# Mutating a nanobody against an RNA ligase domain-containing protein

The target was an RNA ligase domain-containing protein, and the sequence used may cover only one domain of it.

Target sequence: MAVLEFKAWPKTPRLMKPMVVTEKIDGTNGCVVISRQQGWASPSHNFVTVPIENTADAYLVGAQSRKRMLPMGPRGMDDLSWQKEDNSGFARWVRENATELAETLGEGYHYGEWYGQKIQRGYGLSGRRFALFNVSRYADVVNDPTKDPIPGLETVPVLYEGEFDTRMVKYVYDDLMTNGSRAVPGYMNPEGVIVFHTASQQVYKYLGPDDRPKSVLQLQALPDGSALAEAA

The binder was a nanobody (VHH), numbered here sequentially along the chain.

Starting design: EVQLVESGGGLVQPGGSLRLSCTASGMISSKYNMGWYRQAPGNQRELAATISSGGITYYADSVKGRFTISRDKNTVYLQMNSLKPEDTAVYYCHLKDKDKYLGRIDYWGQGTQVTVSS

Modelled complex:
Amino acid sequence: MAVLEFKAWPKTPRLMKPMVVTEKIDGTNGCVVISRQQGWASPSHNFVTVPIENTADAYLVGAQSRKRMLPMGPRGMDDLSWQKEDNSGFARWVRENATELAETLGEGYHYGEWYGQKIQRGYGLSGRRFALFNVSRYADVVNDPTKDPIPGLETVPVLYEGEFDTRMVKYVYDDLMTNGSRAVPGYMNPEGVIVFHTASQQVYKYLGPDDRPKSVLQLQALPDGSALAEAA
Amino acid sequence: EVQLVESGGGLVQPGGSLRLSCTASGMISSKYNMGWYRQAPGNQRELAATISSGGITYYADSVKGRFTISRDKNTVYLQMNSLKPEDTAVYYCHLKDKDKYLGRIDYWGQGTQVTVSS
Repeated sequence: MAVLEFKAWPKTPRLMKPMVVTEKIDGTNGCVVISRQQGWASPSHNFVTVPIENTADAYLVGAQSRKRMLPMGPRGMDDLSWQKEDNSGFARWVRENATELAETLGEGYHYGEWYGQKIQRGYGLSGRRFALFNVSRYADVVNDPTKDPIPGLETVPVLYEGEFDTRMVKYVYDDLMTNGSRAVPGYMNPEGVIVFHTASQQVYKYLGPDDRPKSVLQLQALPDGSALAEAA
Repeated sequence: EVQLVESGGGLVQPGGSLRLSCTASGMISSKYNMGWYRQAPGNQRELAATISSGGITYYADSVKGRFTISRDKNTVYLQMNSLKPEDTAVYYCHLKDKDKYLGRIDYWGQGTQVTVSS
């Protein structure tokens, strides 16, 4: 750390910058982790490898819950439990789509909400879906018709994009509660909204007028306006 | 198990228009792409246009601005305007799906001839 060099005070961003309001989906946090390596051997039971054509390289593909890596294979010959440690089928879904996910998303940490059948609200779904948080990064990526389709991969619904205004946040929330989920049309018990404020690079949840924060309930903002911060 | 039924090909003069359609039937997942490839004699099959289930389109440079792909559920349409002799080819309906057991699968129609000649 170079404490002897000039370090300017960062420029203060304007409050009246754009915000993006998305539906807060009530499921479980997940992350698809993709890294390129030389060689095809998996470095641990937490990754599968996807060979890259015409190279000696492979993508490593893994899955995280909020707090840990999920096993992508057995830890030893007698491990019968690794498949059940899949965060409600999320790790299985990642494993089953590993090639397509690597080709579509590329390297990085890809955060989203795993939701649907038997997960929290369930939304009346018979299956499960992964909704990526960073709508600006992923909106065109997940629906690219030149890539192989990945069943269940989507982005969180954008409800509003415009100037930052807390009254607009309440209006959008009330509209969501009145008209139901945008993620699952017809489901009339949505949870709330997520607000990304581009000036602060912070995300906030709003669950209605009765959800008072006791302390900071801020999610870590991402550098490019996504809901979760990752190394870029 | 997926069947693709094409229609709309034929003979047309340069500058003319044709509209191709293709209807998919059978067991298809909820998220799949549909589109059109074409193959002129002596050439490899090439992508002309494709559209995702979410409505995002892609066009090859050779047809951009002249062809329009659209989709209504399991039916895809290709509106071909300002046709040129170099558009003469067999046009194949294409559906790309991901099956739980069989993996990534491409389905092809039987092809419909489009001939552009004076």

The site on the target had two parts. One was a helical patch containing E96, N97, E100 and E103. The other ran from helical D140, V142 and N143 through a proline-rich loop (D144 to G152) to L153 in a strand. Together they presented acidic side chains, exposed backbone and proline rings.

All structures and binding outcomes here were computed, not measured. Each step mutated the working design, meaning the best one so far, and was compared with it.

## 1. K98A and L102G

The predicted outcome for K98A with L102G, relative to the starting design, was a large loss. The binder's K98, in CDR3, had formed a salt bridge with the target's E100, hydrogen-bonded to N97 and the backbone of E96, and packed against E100 and P151. L102, also in CDR3, had no consistent target contact.

The variant could not be placed reliably on the target. Alanine lacks lysine's reach and charge, which made K98A a natural suspect, but glycine could also have loosened the loop. The two effects were not separable, and both mutations were dropped.

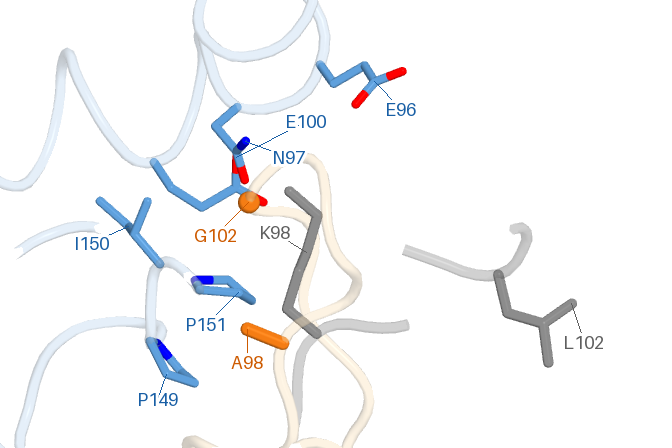
K98A and L102G laid onto the earlier pose near the target's E96, N97, E100 and P151, with old side chains gray, new ones orange and target residues blue. Here and below, any dashes link polar atoms that lie close in one sampled model; the description keeps to bonds found in a majority of the models.

## 2. I56N and L102G

In the I56N, L102G mutant, predicted binding was greatly diminished. The binder's I56, in CDR2, had rested against the target's N143 and P145, and asparagine replaced that hydrophobic side chain with a polar one.

Again, no trustworthy pose emerged. Both variants so far shared L102G, so position 102 may have mattered for CDR3's shape, though that mutation was never tested alone. The starting design stayed in place.

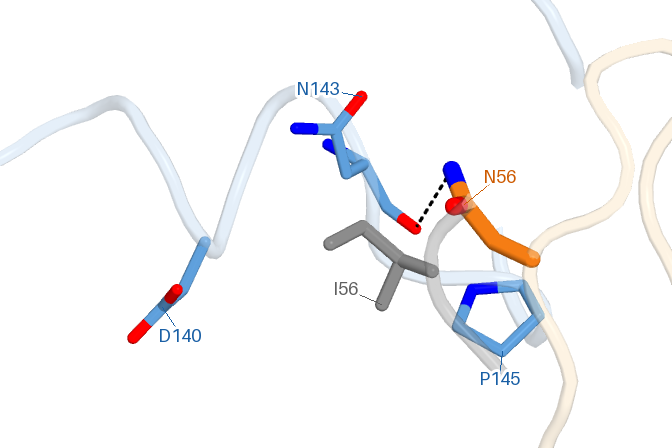
I56N beside the target's D140, N143 and P145.

## 3. K31W and N33I

The variant with K31W and N33I had a much lower computed affinity than the working design. These CDR1 residues had both engaged the target's main chain. K31 hydrogen-bonded to the backbone of V142 and L153 and lay against P151, while N33 hydrogen-bonded to the backbone of P145 and K147 and packed on P145.

The mutant's position on the target was uncertain. Isoleucine's side chain cannot hydrogen-bond, and a rigid tryptophan is a poor substitute for lysine's flexible amine, so either could have left backbone groups without partners. Neither was kept.

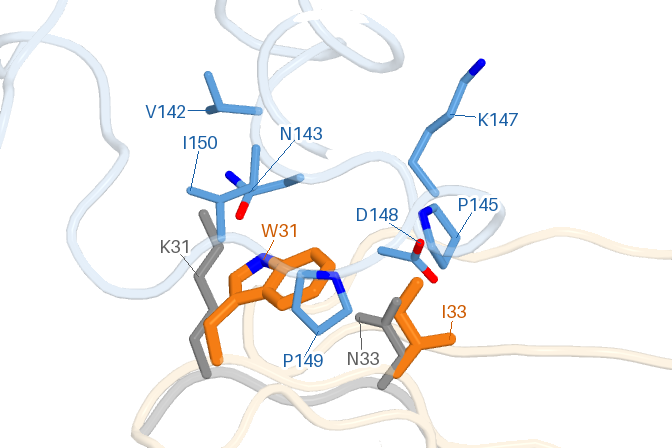
K31W and N33I laid onto the earlier pose, along the target's V142, N143, P145 and K147 to I150.

## 4. D97M

Following D97M, the binder was predicted to bind much more tightly. This CDR3 position only grazed the target's P149, whether it held aspartate or methionine, so the contacts did not explain the gain.

One possibility was electrostatic. The aspartate sat between the binder's K96 and K98, which paired with the target's D148 and E100, and removing a negative charge there may have suited the acidic surface. Methionine might also have supported the loop's conformation. D97M entered the working design.

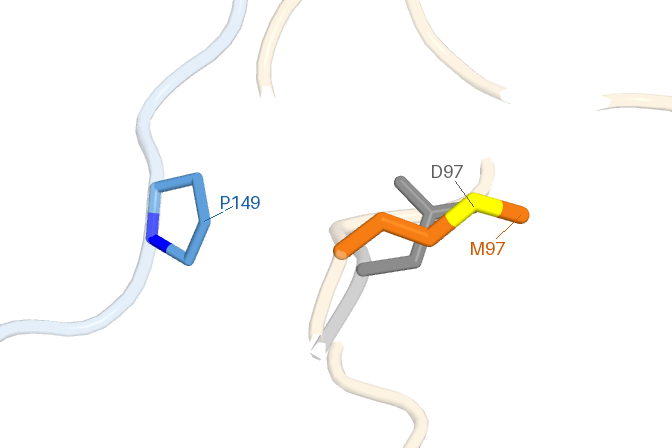
D97M next to the target's P149.

## 5. I56N and Y101D

After I56N and Y101D, the model indicated that the binder likely bound tighter. Where isoleucine had packed against the target's N143 and P145, the binder's N56 kept the N143 contact, let go of P145 and added a hydrogen bond to D140. Nearby, the binder's S52 stopped packing against N143. Position 101, in CDR3, had no lasting target contact as either residue.

An amide is a good hydrogen-bond donor for a carboxylate, so the D140 bond was a plausible source of the gain, but an indirect effect of Y101D could not be excluded. The contrast with step 2, where I56N had a different partner and background, showed how little a double mutant says about either half. Both mutations were carried forward.

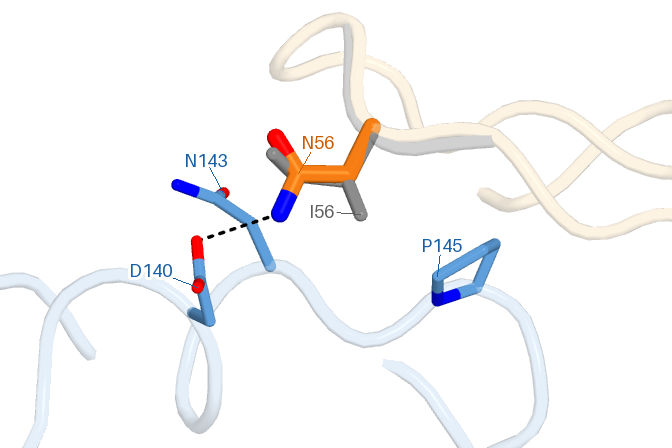
I56N with the target's D140, N143 and P145.

## 6. R104D

Following R104D, the modelled complex showed impaired binding. The binder's R104, in CDR3, had formed salt bridges with the target's E100, E103 and D148, spanning the helix and the loop.

Aspartate still touched D148, but it put a negative charge close to both that residue and E100. Trading attraction for repulsion probably accounted for the loss, and arginine was retained.

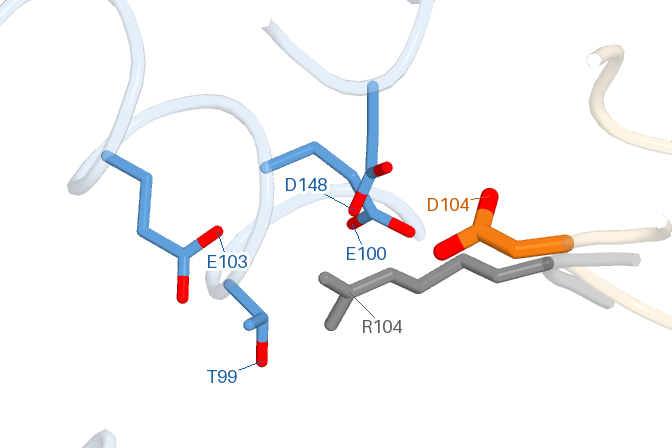
R104D facing the target's T99, E100, E103 and D148.

## 7. S52D

Against the working design, S52D came out as a large predicted loss. The binder's S52, in CDR2, had hydrogen-bonded to the backbone of the target's N143 and sat against P145.

The prediction did not settle on a pose for the mutant. Serine's small hydroxyl can donate a hydrogen bond, whereas aspartate is larger, normally only accepts them, and would have brought negative charge toward an acidic stretch. Any of these could have hurt, and serine stayed.

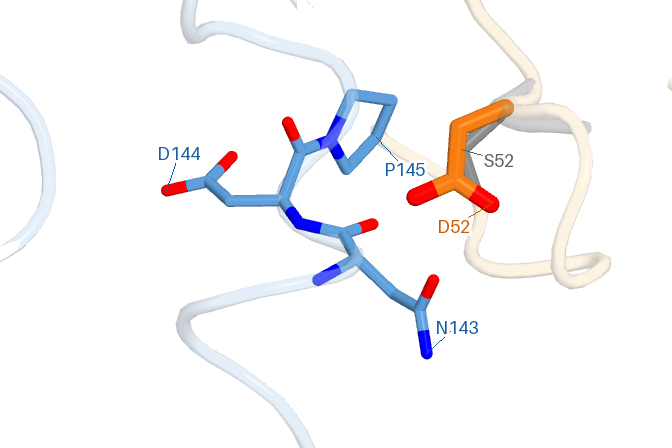
S52D laid onto the earlier pose, by the target's N143, D144 and P145.

## 8. G54Q

In the G54Q mutant, predicted binding was essentially preserved. The binder's G54, in CDR2, had only brushed the target's N143, and glutamine packed against it. The binder's K31 also picked up a contact with P149, but the hydrogen bond from its N56 to D140 disappeared.

There was evidently room for a side chain here, and the gains and losses may have cancelled. With no clear advantage, G54Q was not adopted.

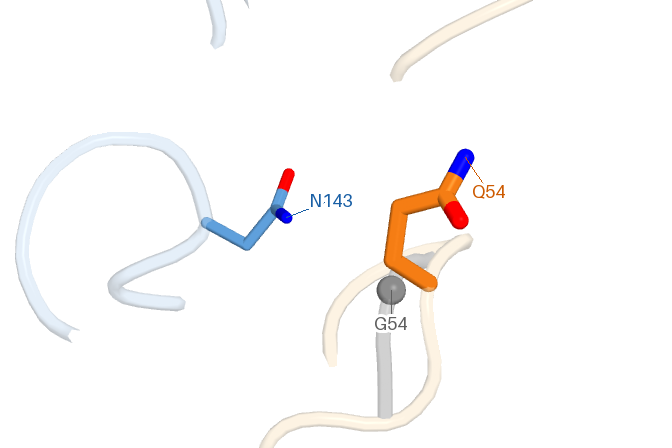
G54Q alongside the target's N143.

## 9. Y58R

The Y58R variant appeared, by prediction, to have far lower affinity than the working design. The binder's Y58, at the end of CDR2, had packed against the target's T146.

Arginine gave no dependable pose. A positive charge might seem attractive near an acidic target, but this position's contact was with a neutral threonine, and the flat ring may have supplied a fit that a flexible chain could not. Tyrosine remained.

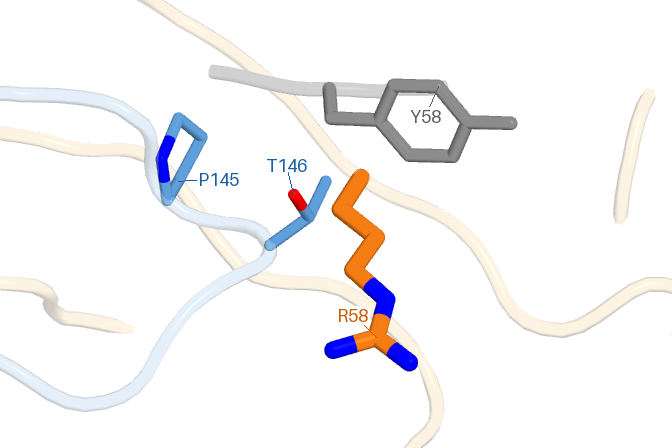
Y58R near the target's P145 and T146.

## 10. I51M

Following I51M, the binder was expected to bind about as tightly as the working design. This CDR2 residue made only marginal contact with the target's P145, before and after.

Position 51 usually points into a nanobody's own fold, which would fit a hydrophobic swap having little effect at the interface. The mutation was not carried forward.

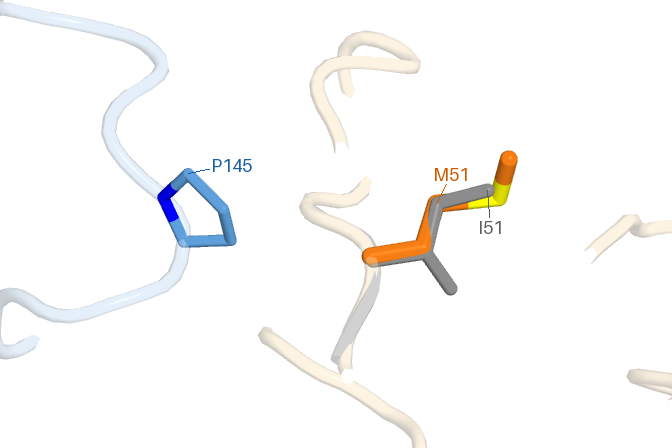
I51M near the target's P145.

## 11. Y58K

After Y58K, the binder likely bound more loosely, according to the model. Lysine kept tyrosine's contact with the target's T146, added packing against P145 and formed a salt bridge with D144. Meanwhile, the binder's N56 lost its hydrogen bond to D140.

An exposed salt bridge is often worth little, since both charges are already well solvated. The predicted loss was smaller than with arginine, but both results suggested that a long, positive side chain could not make up for the ring. Y58 was kept.

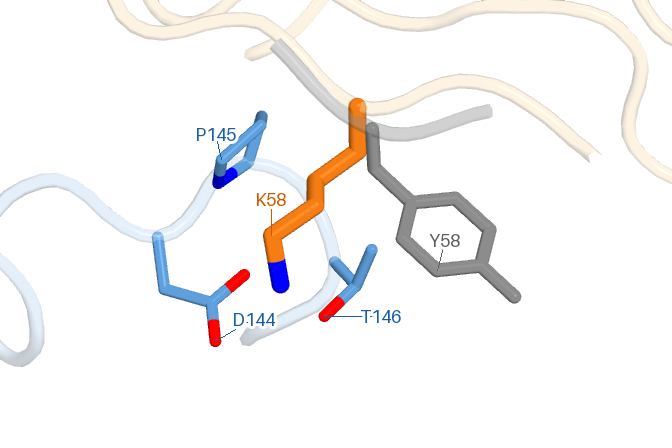
Y58K with the target's D144, P145 and T146.

## 12. N56D

Following N56D, the complex showed severely impaired binding in the prediction. The binder's N56 had hydrogen-bonded to the target's D140 and packed against N143. Aspartate held no consistent contact, and the binder shifted its pose.

The two side chains are nearly the same shape, which pointed to charge as the cause. A carboxylate in place of the amide would have repelled D140. Asparagine stayed.

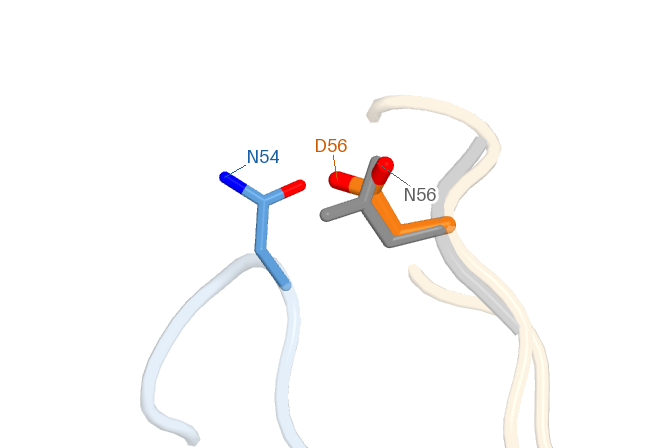
N56D, with the old binder laid onto the new pose and the target's N54 drawn.

## 13. K98N

With the working design as the comparison, K98N was a large computed loss. Asparagine still touched the target's P151 and hydrogen-bonded to E100, but lysine's salt bridge to E100 and its bonds to N97 and the E96 backbone were gone. The binder's S52 regained its packing against N143, evidently without compensating.

This single mutation supported the suspicion from step 1. The position seemed to need a long side chain with a positive tip to reach the helix, and K98 was retained.

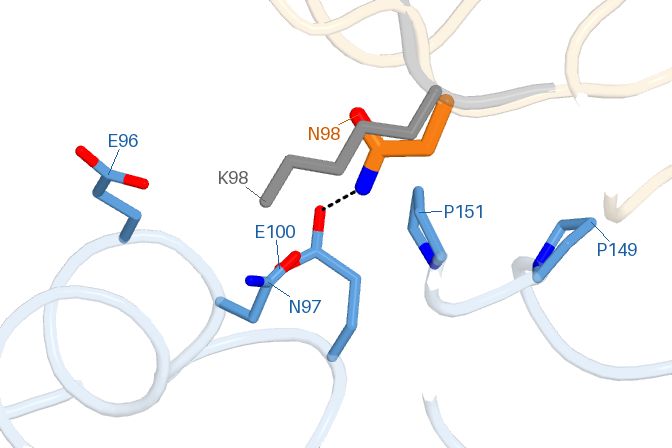
K98N among the target's E96, N97, E100, P149 and P151.

## 14. N56K

In the N56K mutant, modelled binding was sharply diminished. Locally it looked appealing: lysine turned the hydrogen bond with the target's D140 into a salt bridge and packed against both N143 and P145. Elsewhere, however, the binder's K31 lost its bond to the V142 backbone, and its R104 lost the salt bridge to E103.

Accommodating the longer side chain may have nudged the rest of the interface out of register. With both charges faring badly, position 56 appeared to prefer a compact, neutral residue, so N56 remained.

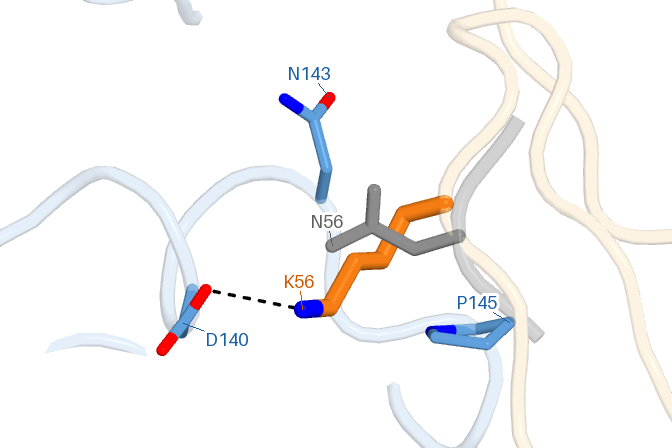
N56K against the target's D140, N143 and P145.

## 15. K31Y and S52T

The variant with K31Y and S52T seemed to have much lower affinity, as computed against the working design. The binder's K31 had bonded to the backbone of the target's V142 and L153 while packing against I150 and P151. Its S52 had bonded to the N143 backbone and touched P145.

No convincing pose was found. Tyrosine, like tryptophan earlier, replaced a flexible amine with a bulky ring, while threonine kept the hydroxyl but added a methyl group that may have crowded the loop. Either could have been responsible, and both were discarded.

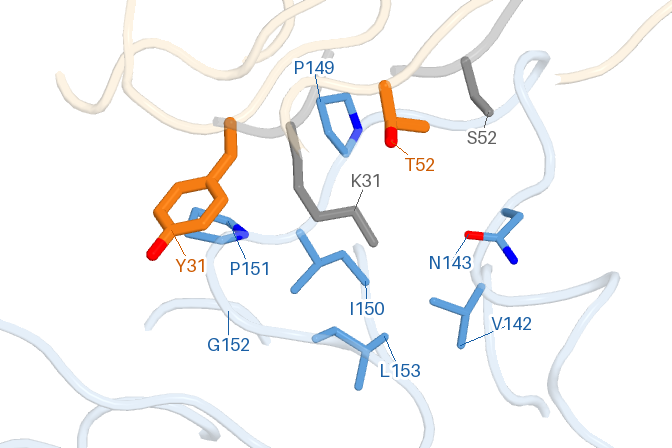
K31Y and S52T, with the target's V142, N143 and P149 to L153.

## 16. G54R and K96R

After G54R and K96R, the prediction was that the binder likely bound far more loosely. The binder's K96, in CDR3, had formed a salt bridge with the target's D148 and packed against D148 and P149. G54 had only skimmed N143.

This variant also lacked a reliable pose. K96R preserved the charge, but its broader tip may not have fitted. Position 54 had tolerated glutamine, yet arginine is longer and charged, so the cause stayed unresolved. Neither mutation was kept.

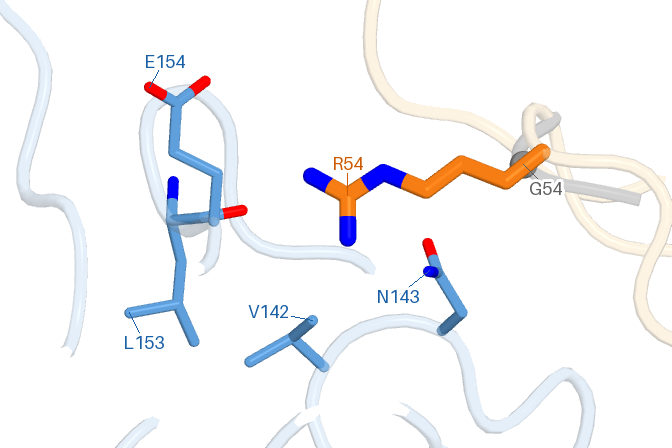
G54R laid onto the earlier pose, near the target's V142, N143, L153 and E154.

## The final design

The best design overall came from step 5 and carried I56N, D97M and Y101D. It was predicted to bind far better than the starting design, with a confidently modelled interface.

Final design: EVQLVESGGGLVQPGGSLRLSCTASGMISSKYNMGWYRQAPGNQRELAATISSGGNTYYADSVKGRFTISRDKNTVYLQMNSLKPEDTAVYYCHLKMKDKDLGRIDYWGQGTQVTVSS

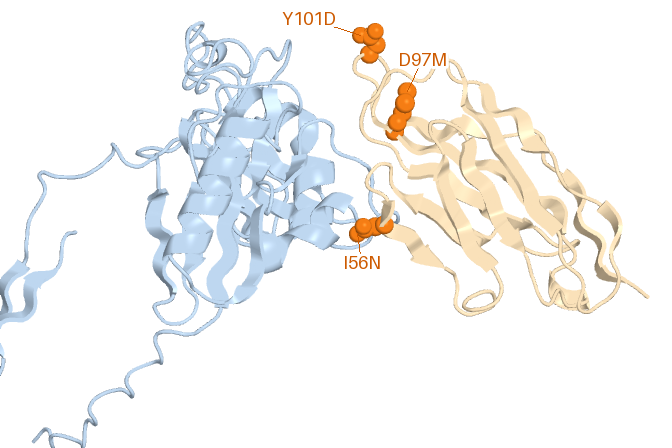
The whole final complex, with the target pale blue, the binder pale orange and the I56N, D97M and Y101D side chains as orange spheres.

## What this target wants from a binder

The predictions favored long, positive side chains in CDR3 facing the target's acids: K98 at E100, R104 at E100, E103 and D148, and K96 at D148. Single mutations supported the first two, while K96 was changed only in a pair. At the binder's position 97, methionine was strongly favored over aspartate despite minimal contact.

Along the target's loop, the favored designs kept K31, N33 and S52 as hydrogen-bond partners for the backbone, with T50 against P145 and an aromatic Y58 against T146. The evidence for K31 and N33 came from contacts and double mutants. Position 56 suited a compact, neutral residue, with asparagine able to bond to D140. I51M and G54Q were tolerated without benefit.

The predictions argued against acidic residues at the binder's positions 52, 56 and 104, and against shortening K98. They also urged caution with bulky rings at 31 and glycine at 102, though neither was tested alone. Positive charge was not favored everywhere: lysine at 56 or 58 made a new salt bridge, yet other contacts were lost and predicted binding fell.